Interviewer: What surface of the target does this binder cover?

Designer: A tyrosine-rich patch of strands and adjoining loops on a YdhG-like domain-containing protein from Micrococcaceae. The 75-residue minibinder meets it mainly with helix 1, supported by helices 2 and 3. All structures and binding changes here are computed predictions, not laboratory measurements.

Interviewer: The target sequence is: MEKTGQSVEEHLAGVSPRKRRTDAERLLPLFTRVTGQPAEMWGTVIGFGQYHYRYASGHEGDAPAAGFAPRRAATTIYLYDGVDAHRERLERLGPHTTGVGCLYVKDLDAVDLAVLEEIVAASCAALGDAPWPVRDHARRTGPGGTPTAAR

The starting binder, our first template, is: SPVAELRLEIMVHLNVFKTEYGDSDNPEIAKFVKDMVERRGKELDAAKTLEELEKLMKAVDYDIITKFRRRFLGQ

In silico complex, binder last:
Amino acid sequence: MEKTGQSVEEHLAGVSPRKRRTDAERLLPLFTRVTGQPAEMWGTVIGFGQYHYRYASGHEGDAPAAGFAPRRAATTIYLYDGVDAHRERLERLGPHTTGVGCLYVKDLDAVDLAVLEEIVAASCAALGDAPWPVRDHARRTGPGGTPTAAR
Amino acid sequence: SPVAELRLEIMVHLNVFKTEYGDSDNPEIAKFVKDMVERRGKELDAAKTLEELEKLMKAVDYDIITKFRRRFLGQ
Repeated sequence: MEKTGQSVEEHLAGVSPRKRRTDAERLLPLFTRVTGQPAEMWGTVIGFGQYHYRYASGHEGDAPAAGFAPRRAATTIYLYDGVDAHRERLERLGPHTTGVGCLYVKDLDAVDLAVLEEIVAASCAALGDAPWPVRDHARRTGPGGTPTAAR
Repeated sequence: SPVAELRLEIMVHLNVFKTEYGDSDNPEIAKFVKDMVERRGKELDAAKTLEELEKLMKAVDYDIITKFRRRFLGQ
């Protein structure tokens, strides 16, 4: 995935319905607090931090370490460590559904935001410390062998 | 642990793929991504050994890099 350079404010202005946009505006400070990172657009995903990954074939890419997407039907919240790790917290969250590695919430007023914050924090912690480390073998085998969180 | 690390890596690959292509305006792409991620996600939940996870990682890589990209991206 790549950062698009679009401002988050411009993206949110085009989000419909209004409930989806107002819920997204409530999530911005939650994710900023949890990650210590600014919000950036990654396509249509509002992402926080940067996580480097490598496929078994050697293809590589980047993704936000945390993020959400305001979609027409629901807000998608990405849990890159999977939903199973959060089962007990999800039981306390309030109305939601899940998919592979994501949480769907139709109404943030109906869920416990403190529980949601715990879920997002636990997911980020599973990926490593912020800023999340770059997993690039070329950089790890460089002079001195010192791992870096470089971009 | 190597098992926990590989499980996380597979989950990240599935989630990045879903995030990038899962809401495509092309209904064939959206369906492929949804069906593939759901199927491989269930296999990931069922996998218990490093050998099972290594096989699954190769299968996920093939689905994304070979099957999907060749069919929909001309690669």

Say we put E20W into the binder. Gain, loss, or no real change in binding?

Designer: A predicted loss. Glu20, on helix 1, rests against the target's Met1. With tryptophan there, the binder cannot be placed reliably, perhaps because the ring is too bulky.

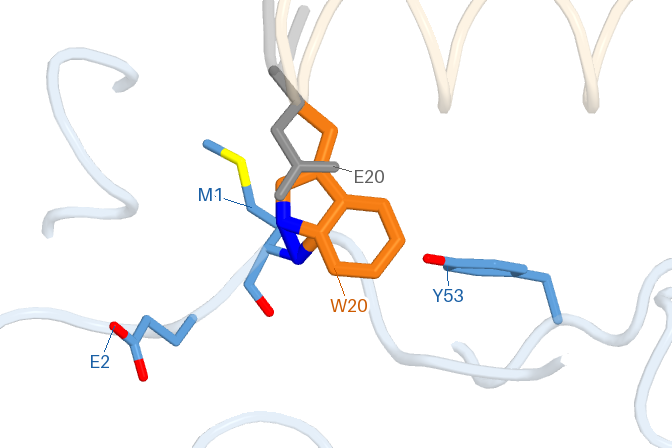
E20W near target Met1, Glu2 and Tyr53, with the old side chain gray, the new one orange and target residues blue. In every panel, a dashed line is a polar contact in that particular model; the discussion ignores those that don't recur across predictions.

Interviewer: Would the L8D mutant be preferred over the template?

Designer: No, the template is predicted to bind better. Leu8, on helix 1, touches target Asp81 and Leu127. The mutant docks differently, with Asp8 hydrogen-bonding to target Thr44. Repulsion from Asp81 may disfavor the original arrangement.

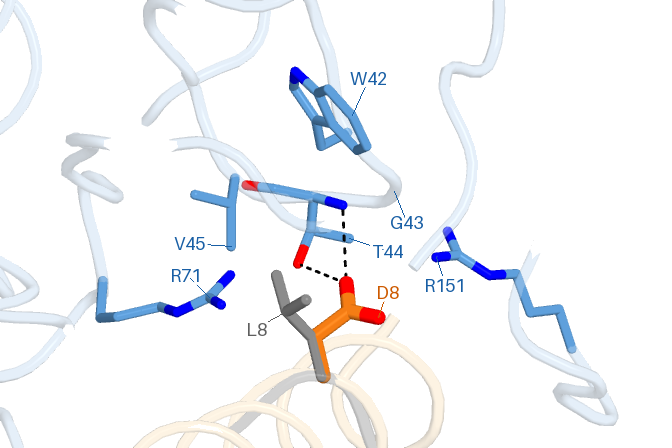
L8D, with the old binder laid onto the new pose, near target Trp42, Thr44 and Val45.

Interviewer: Tighter or looser after L8G with V16Y?

Designer: Much looser, in the prediction, with no dependable pose. Glycine removes the leucine side chain and tends to weaken helices, while tyrosine may crowd the space where helix 1's Val16 meets target Met1, Tyr53 and Ala63. Either could be responsible.

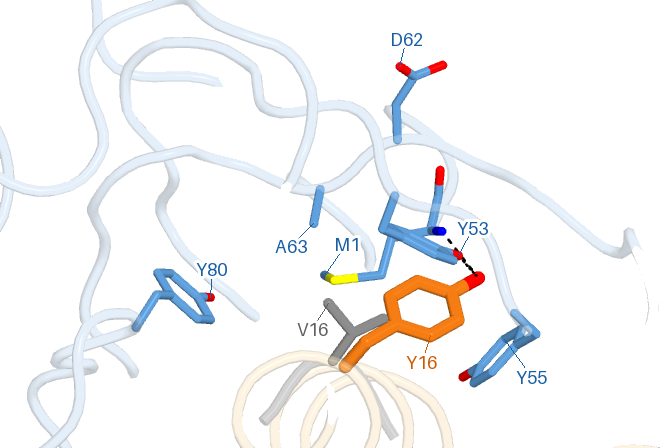
V16Y among target Met1, Tyr53, Ala63 and Tyr80.

Interviewer: Is M11Y predicted to be the better binder?

Designer: No, predicted worse. Met11, on helix 1, lies against target Asp81 and Gly82, and the mutant's placement is uncertain. A flexible methionine probably follows that loop more easily than a rigid ring.

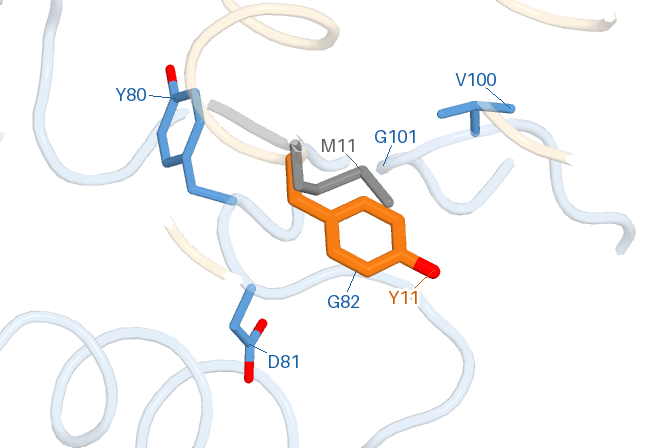
M11Y beside target Tyr80, Asp81, Gly82 and Val100.

Interviewer: Suppose we introduce H13W. Does binding gain or lose?

Designer: No real change is predicted. His13, on helix 1, hydrogen-bonds to the backbone of target Arg54 and touches Tyr55. Tryptophan gives up the bond but spreads across target Arg54, Tyr55 and Ala56, apparently an even trade. The template keeps histidine.

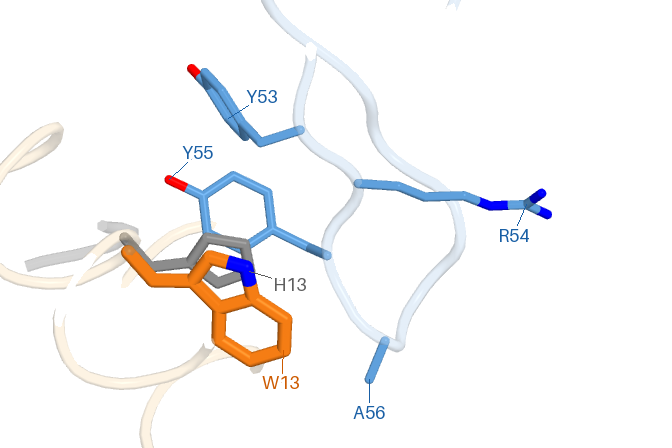
H13W alongside target Arg54, Tyr55 and Ala56.

Interviewer: Would I65L be preferred for engaging the target?

Designer: No, neither is expected to bind better. At this helix 3 position, both side chains meet target Tyr55 and His59. The binder's Asp61 loses its hydrogen bonding to target Ser57, without evident cost.

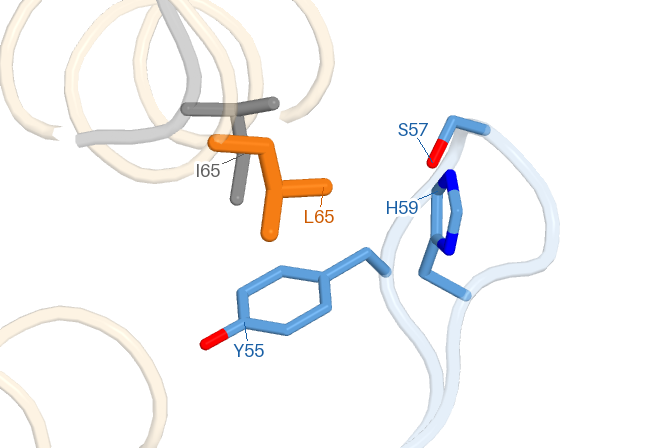
I65L near target Tyr55, Ser57 and His59.

Interviewer: Tighter or looser after T19Y?

Designer: Looser, as modelled. Thr19, on helix 1, sits against target Met1 and Tyr78. Tyrosine leaves no trustworthy pose, which suggests there is little room here.

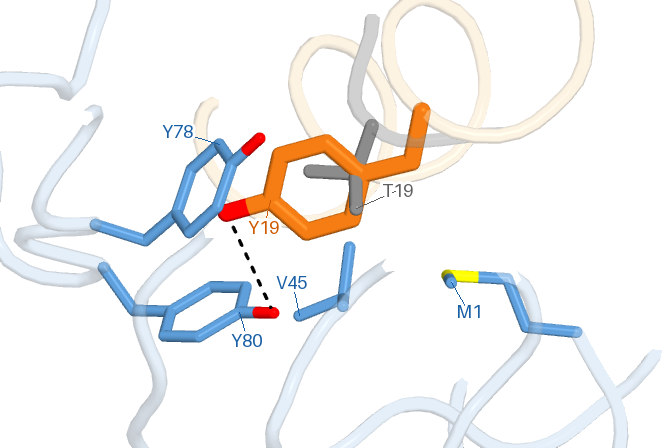
T19Y among target Met1, Val45, Tyr78 and Tyr80.

Interviewer: Is L8Y with D61L predicted to bind better?

Designer: No, far worse, and the docking becomes uncertain. Asp61, on helix 3, hydrogen-bonds to the target's Ala56 and Ser57 loop, which a leucine side chain cannot do. Tyrosine may also fit poorly in Leu8's place, but the effects cannot be separated.

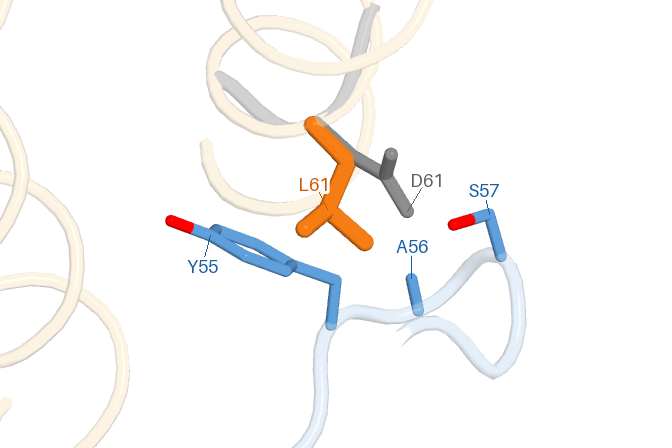
D61L, with the mutant laid onto the earlier pose, beside target Tyr55, Ala56 and Ser57.

Interviewer: Say we make L14F. Gain, loss, or no real change?

Designer: No real change in predicted binding. Leu14, on helix 1, has no consistent target contact. Phenylalanine reaches target Val100, while binder Asp61 loses a hydrogen bond to target Ser57. The starting design remains the template.

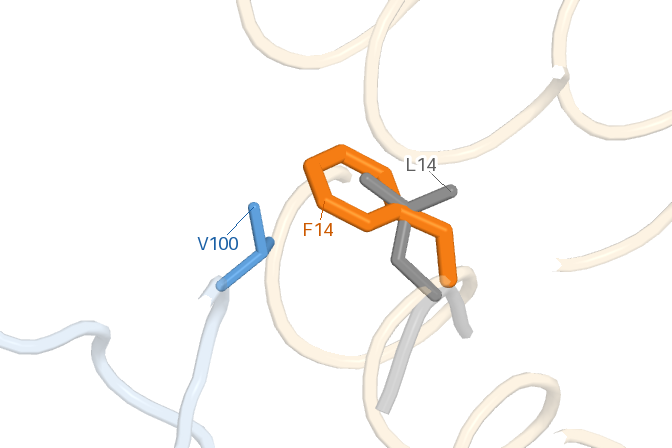
L14F next to target Val100.

Interviewer: Would I65N be preferred over the template?

Designer: Yes, it is predicted to bind better and becomes the template. Asparagine keeps isoleucine's contacts with target Tyr55 and His59, and its backbone hydrogen-bonds to His59. Binder His13 gains a hydrogen bond to Tyr55, although binder Asp61 lets go of target Ala56. Since leucine makes no difference, a small polar residue may help this region settle.

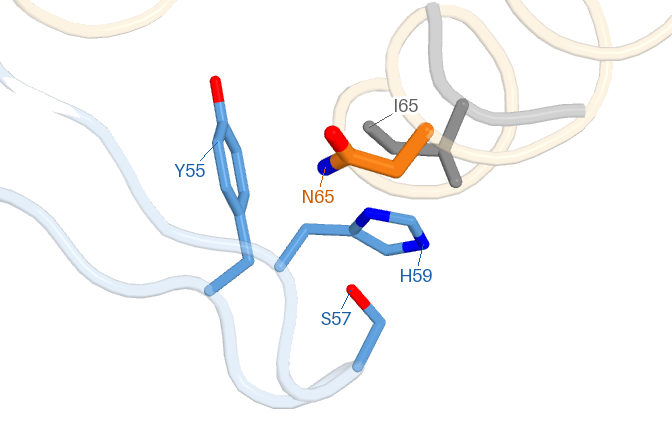
I65N near target Tyr55, Ser57 and His59.

Interviewer: Tighter or looser after E5G with D23W?

Designer: Neither, by the prediction, so the template stays. Asp23, in a binder loop, forms a salt bridge with target Arg71; tryptophan instead lies against target Arg71, Thr76 and Tyr78. On helix 1, Glu5 has no lasting contact, and glycine only grazes target Pro131. That helix gains other contacts while binder Asn65 loses its backbone hydrogen bond, so the changes may cancel.

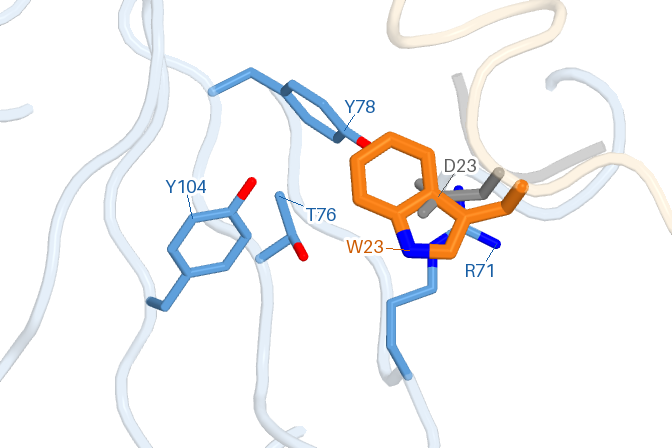
D23W beside target Arg71, Thr76 and Tyr78.

Interviewer: Is K18L with N65Q predicted to be the better binder?

Designer: No, predicted worse. Lys18, on helix 1, hydrogen-bonds to the backbone of target Val100, whereas leucine merely brushes target Cys102. Gln65 still meets target Tyr55 and His59 but lacks Asn65's backbone bond. Either loss could matter.

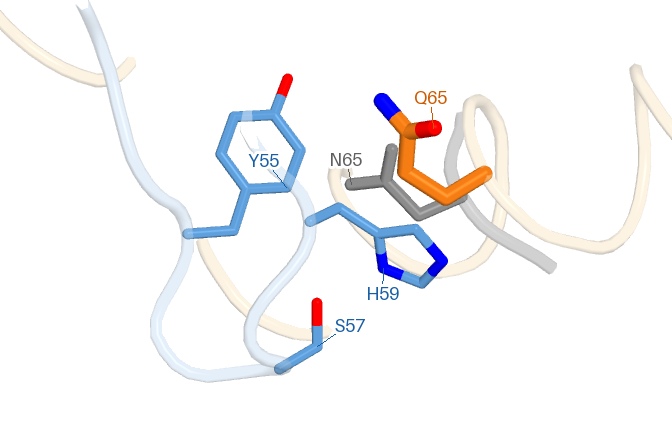
N65Q near target Tyr55, Ser57 and His59.

Interviewer: Say we combine T19S and D45K. Gain, loss, or no real change?

Designer: A large predicted gain, and both enter the template. Ser19 gives up threonine's contact with target Val45 but hydrogen-bonds to target Tyr80, consistent with a cramped site that rejects tyrosine. On helix 2, Asp45 sits near the target's similarly charged Asp84; lysine makes only light contact but presumably relieves the repulsion. Neither mutation can take sole credit.

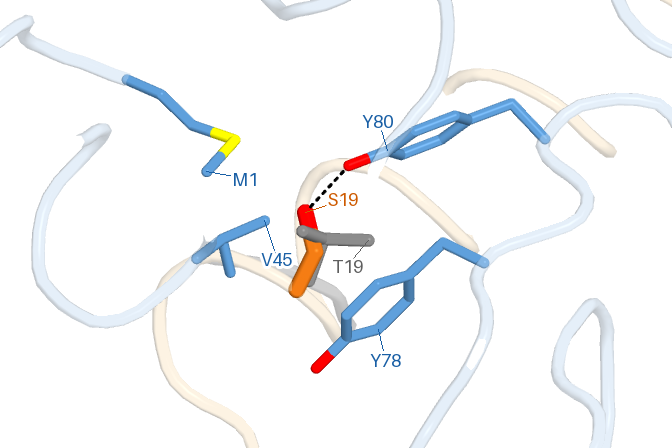
T19S among target Met1, Val45, Tyr78 and Tyr80.

Interviewer: Would L8A be preferred over this template?

Designer: No, the template is expected to bind better. Leu8 reaches target Asp81, while alanine makes no stable contact. Alongside the aspartate, glycine and tyrosine mutants, this suggests that a medium-sized hydrophobic side chain suits the position.

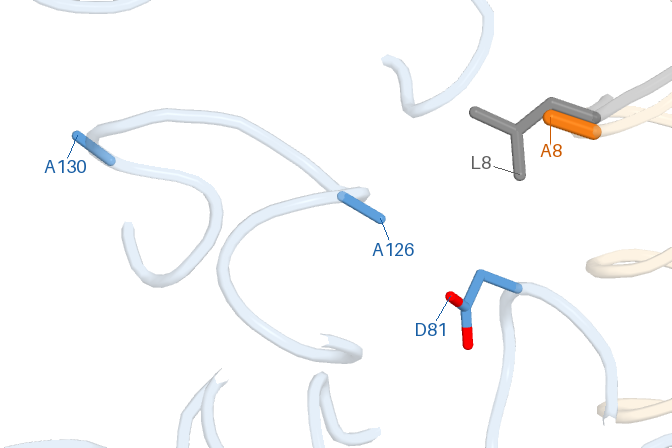
L8A near target Asp81, Ala126 and Ala130.

Interviewer: Tighter or looser after D61T?

Designer: Much looser, as computed, with no reliable placement. Asp61 touches target Tyr55 and hydrogen-bonds to both the backbone and side chain of target Ser57. Threonine, like leucine, lacks the carboxylate that probably holds this loop.

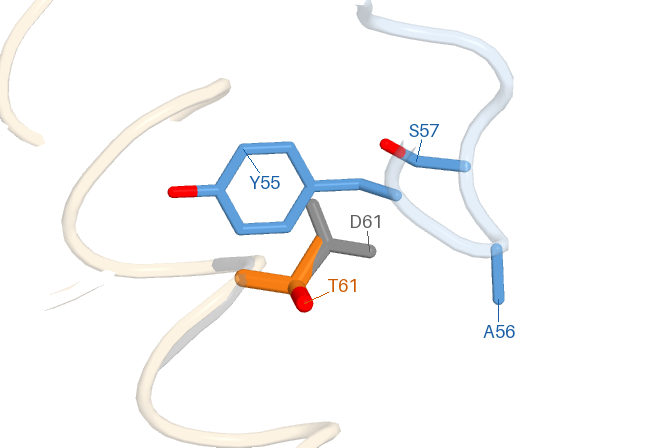
D61T, with the mutant laid onto the earlier pose, beside target Tyr55, Ala56 and Ser57.

Interviewer: Is M57Y predicted to be the better binder?

Designer: Yes, far better, and it becomes the template. Met57, on helix 3, has no persistent target contact. Tyrosine leans on target Ala56 and hydrogen-bonds to its backbone, plausibly because the ring carries a hydroxyl across the gap. Binder Val12 also gains contact with target Trp132, though some packing at target Gly101 and Cys102 is lost.

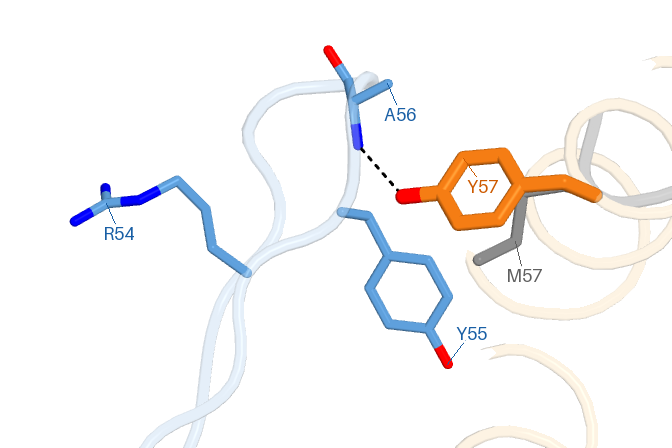
M57Y alongside target Arg54, Tyr55 and Ala56.

Interviewer: Which design comes out best overall?

Designer: The one carrying I65N, T19S, D45K and M57Y. It is predicted to bind far better than the start, with a confidently modelled interface. Its sequence is: SPVAELRLEIMVHLNVFKSEYGDSDNPEIAKFVKDMVERRGKELKAAKTLEELEKLYKAVDYDINTKFRRRFLGQ

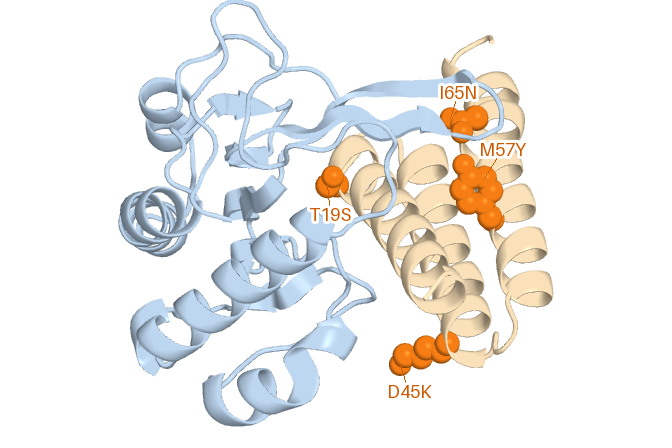
The final complex, with the target pale blue, the binder pale orange and side chains that differ from the start as orange spheres.

Interviewer: So what does this target want from a binder?

Designer: On helix 1, the predictions favor moderately sized hydrophobic residues: Leu8 and Met11 by target Asp81, and Val12 and Val16 against the target's aromatic rings. Polar residues sit beside them, with Asn15 bonding to the target's backbone, Lys18 to target Tyr104, and a small Ser19 to target Tyr80.

On helix 3, they favor side chains that can both pack and hydrogen-bond: Tyr57, Asp61 and Asn65, along the target's stretch from Tyr55 to His59. Charges are complementary in the final model, where binder Asp23 and Lys45 form salt bridges with target Arg71 and Asp84, respectively.

The predictions argue against large rings at binder positions 11, 19 and 20, and possibly 16, against shrinking Leu8 or making it acidic, and against replacing Asp61. Extra aromatic contact at 13 or 14 brings no predicted benefit; the ring that helps, at 57, also supplies a hydrogen bond.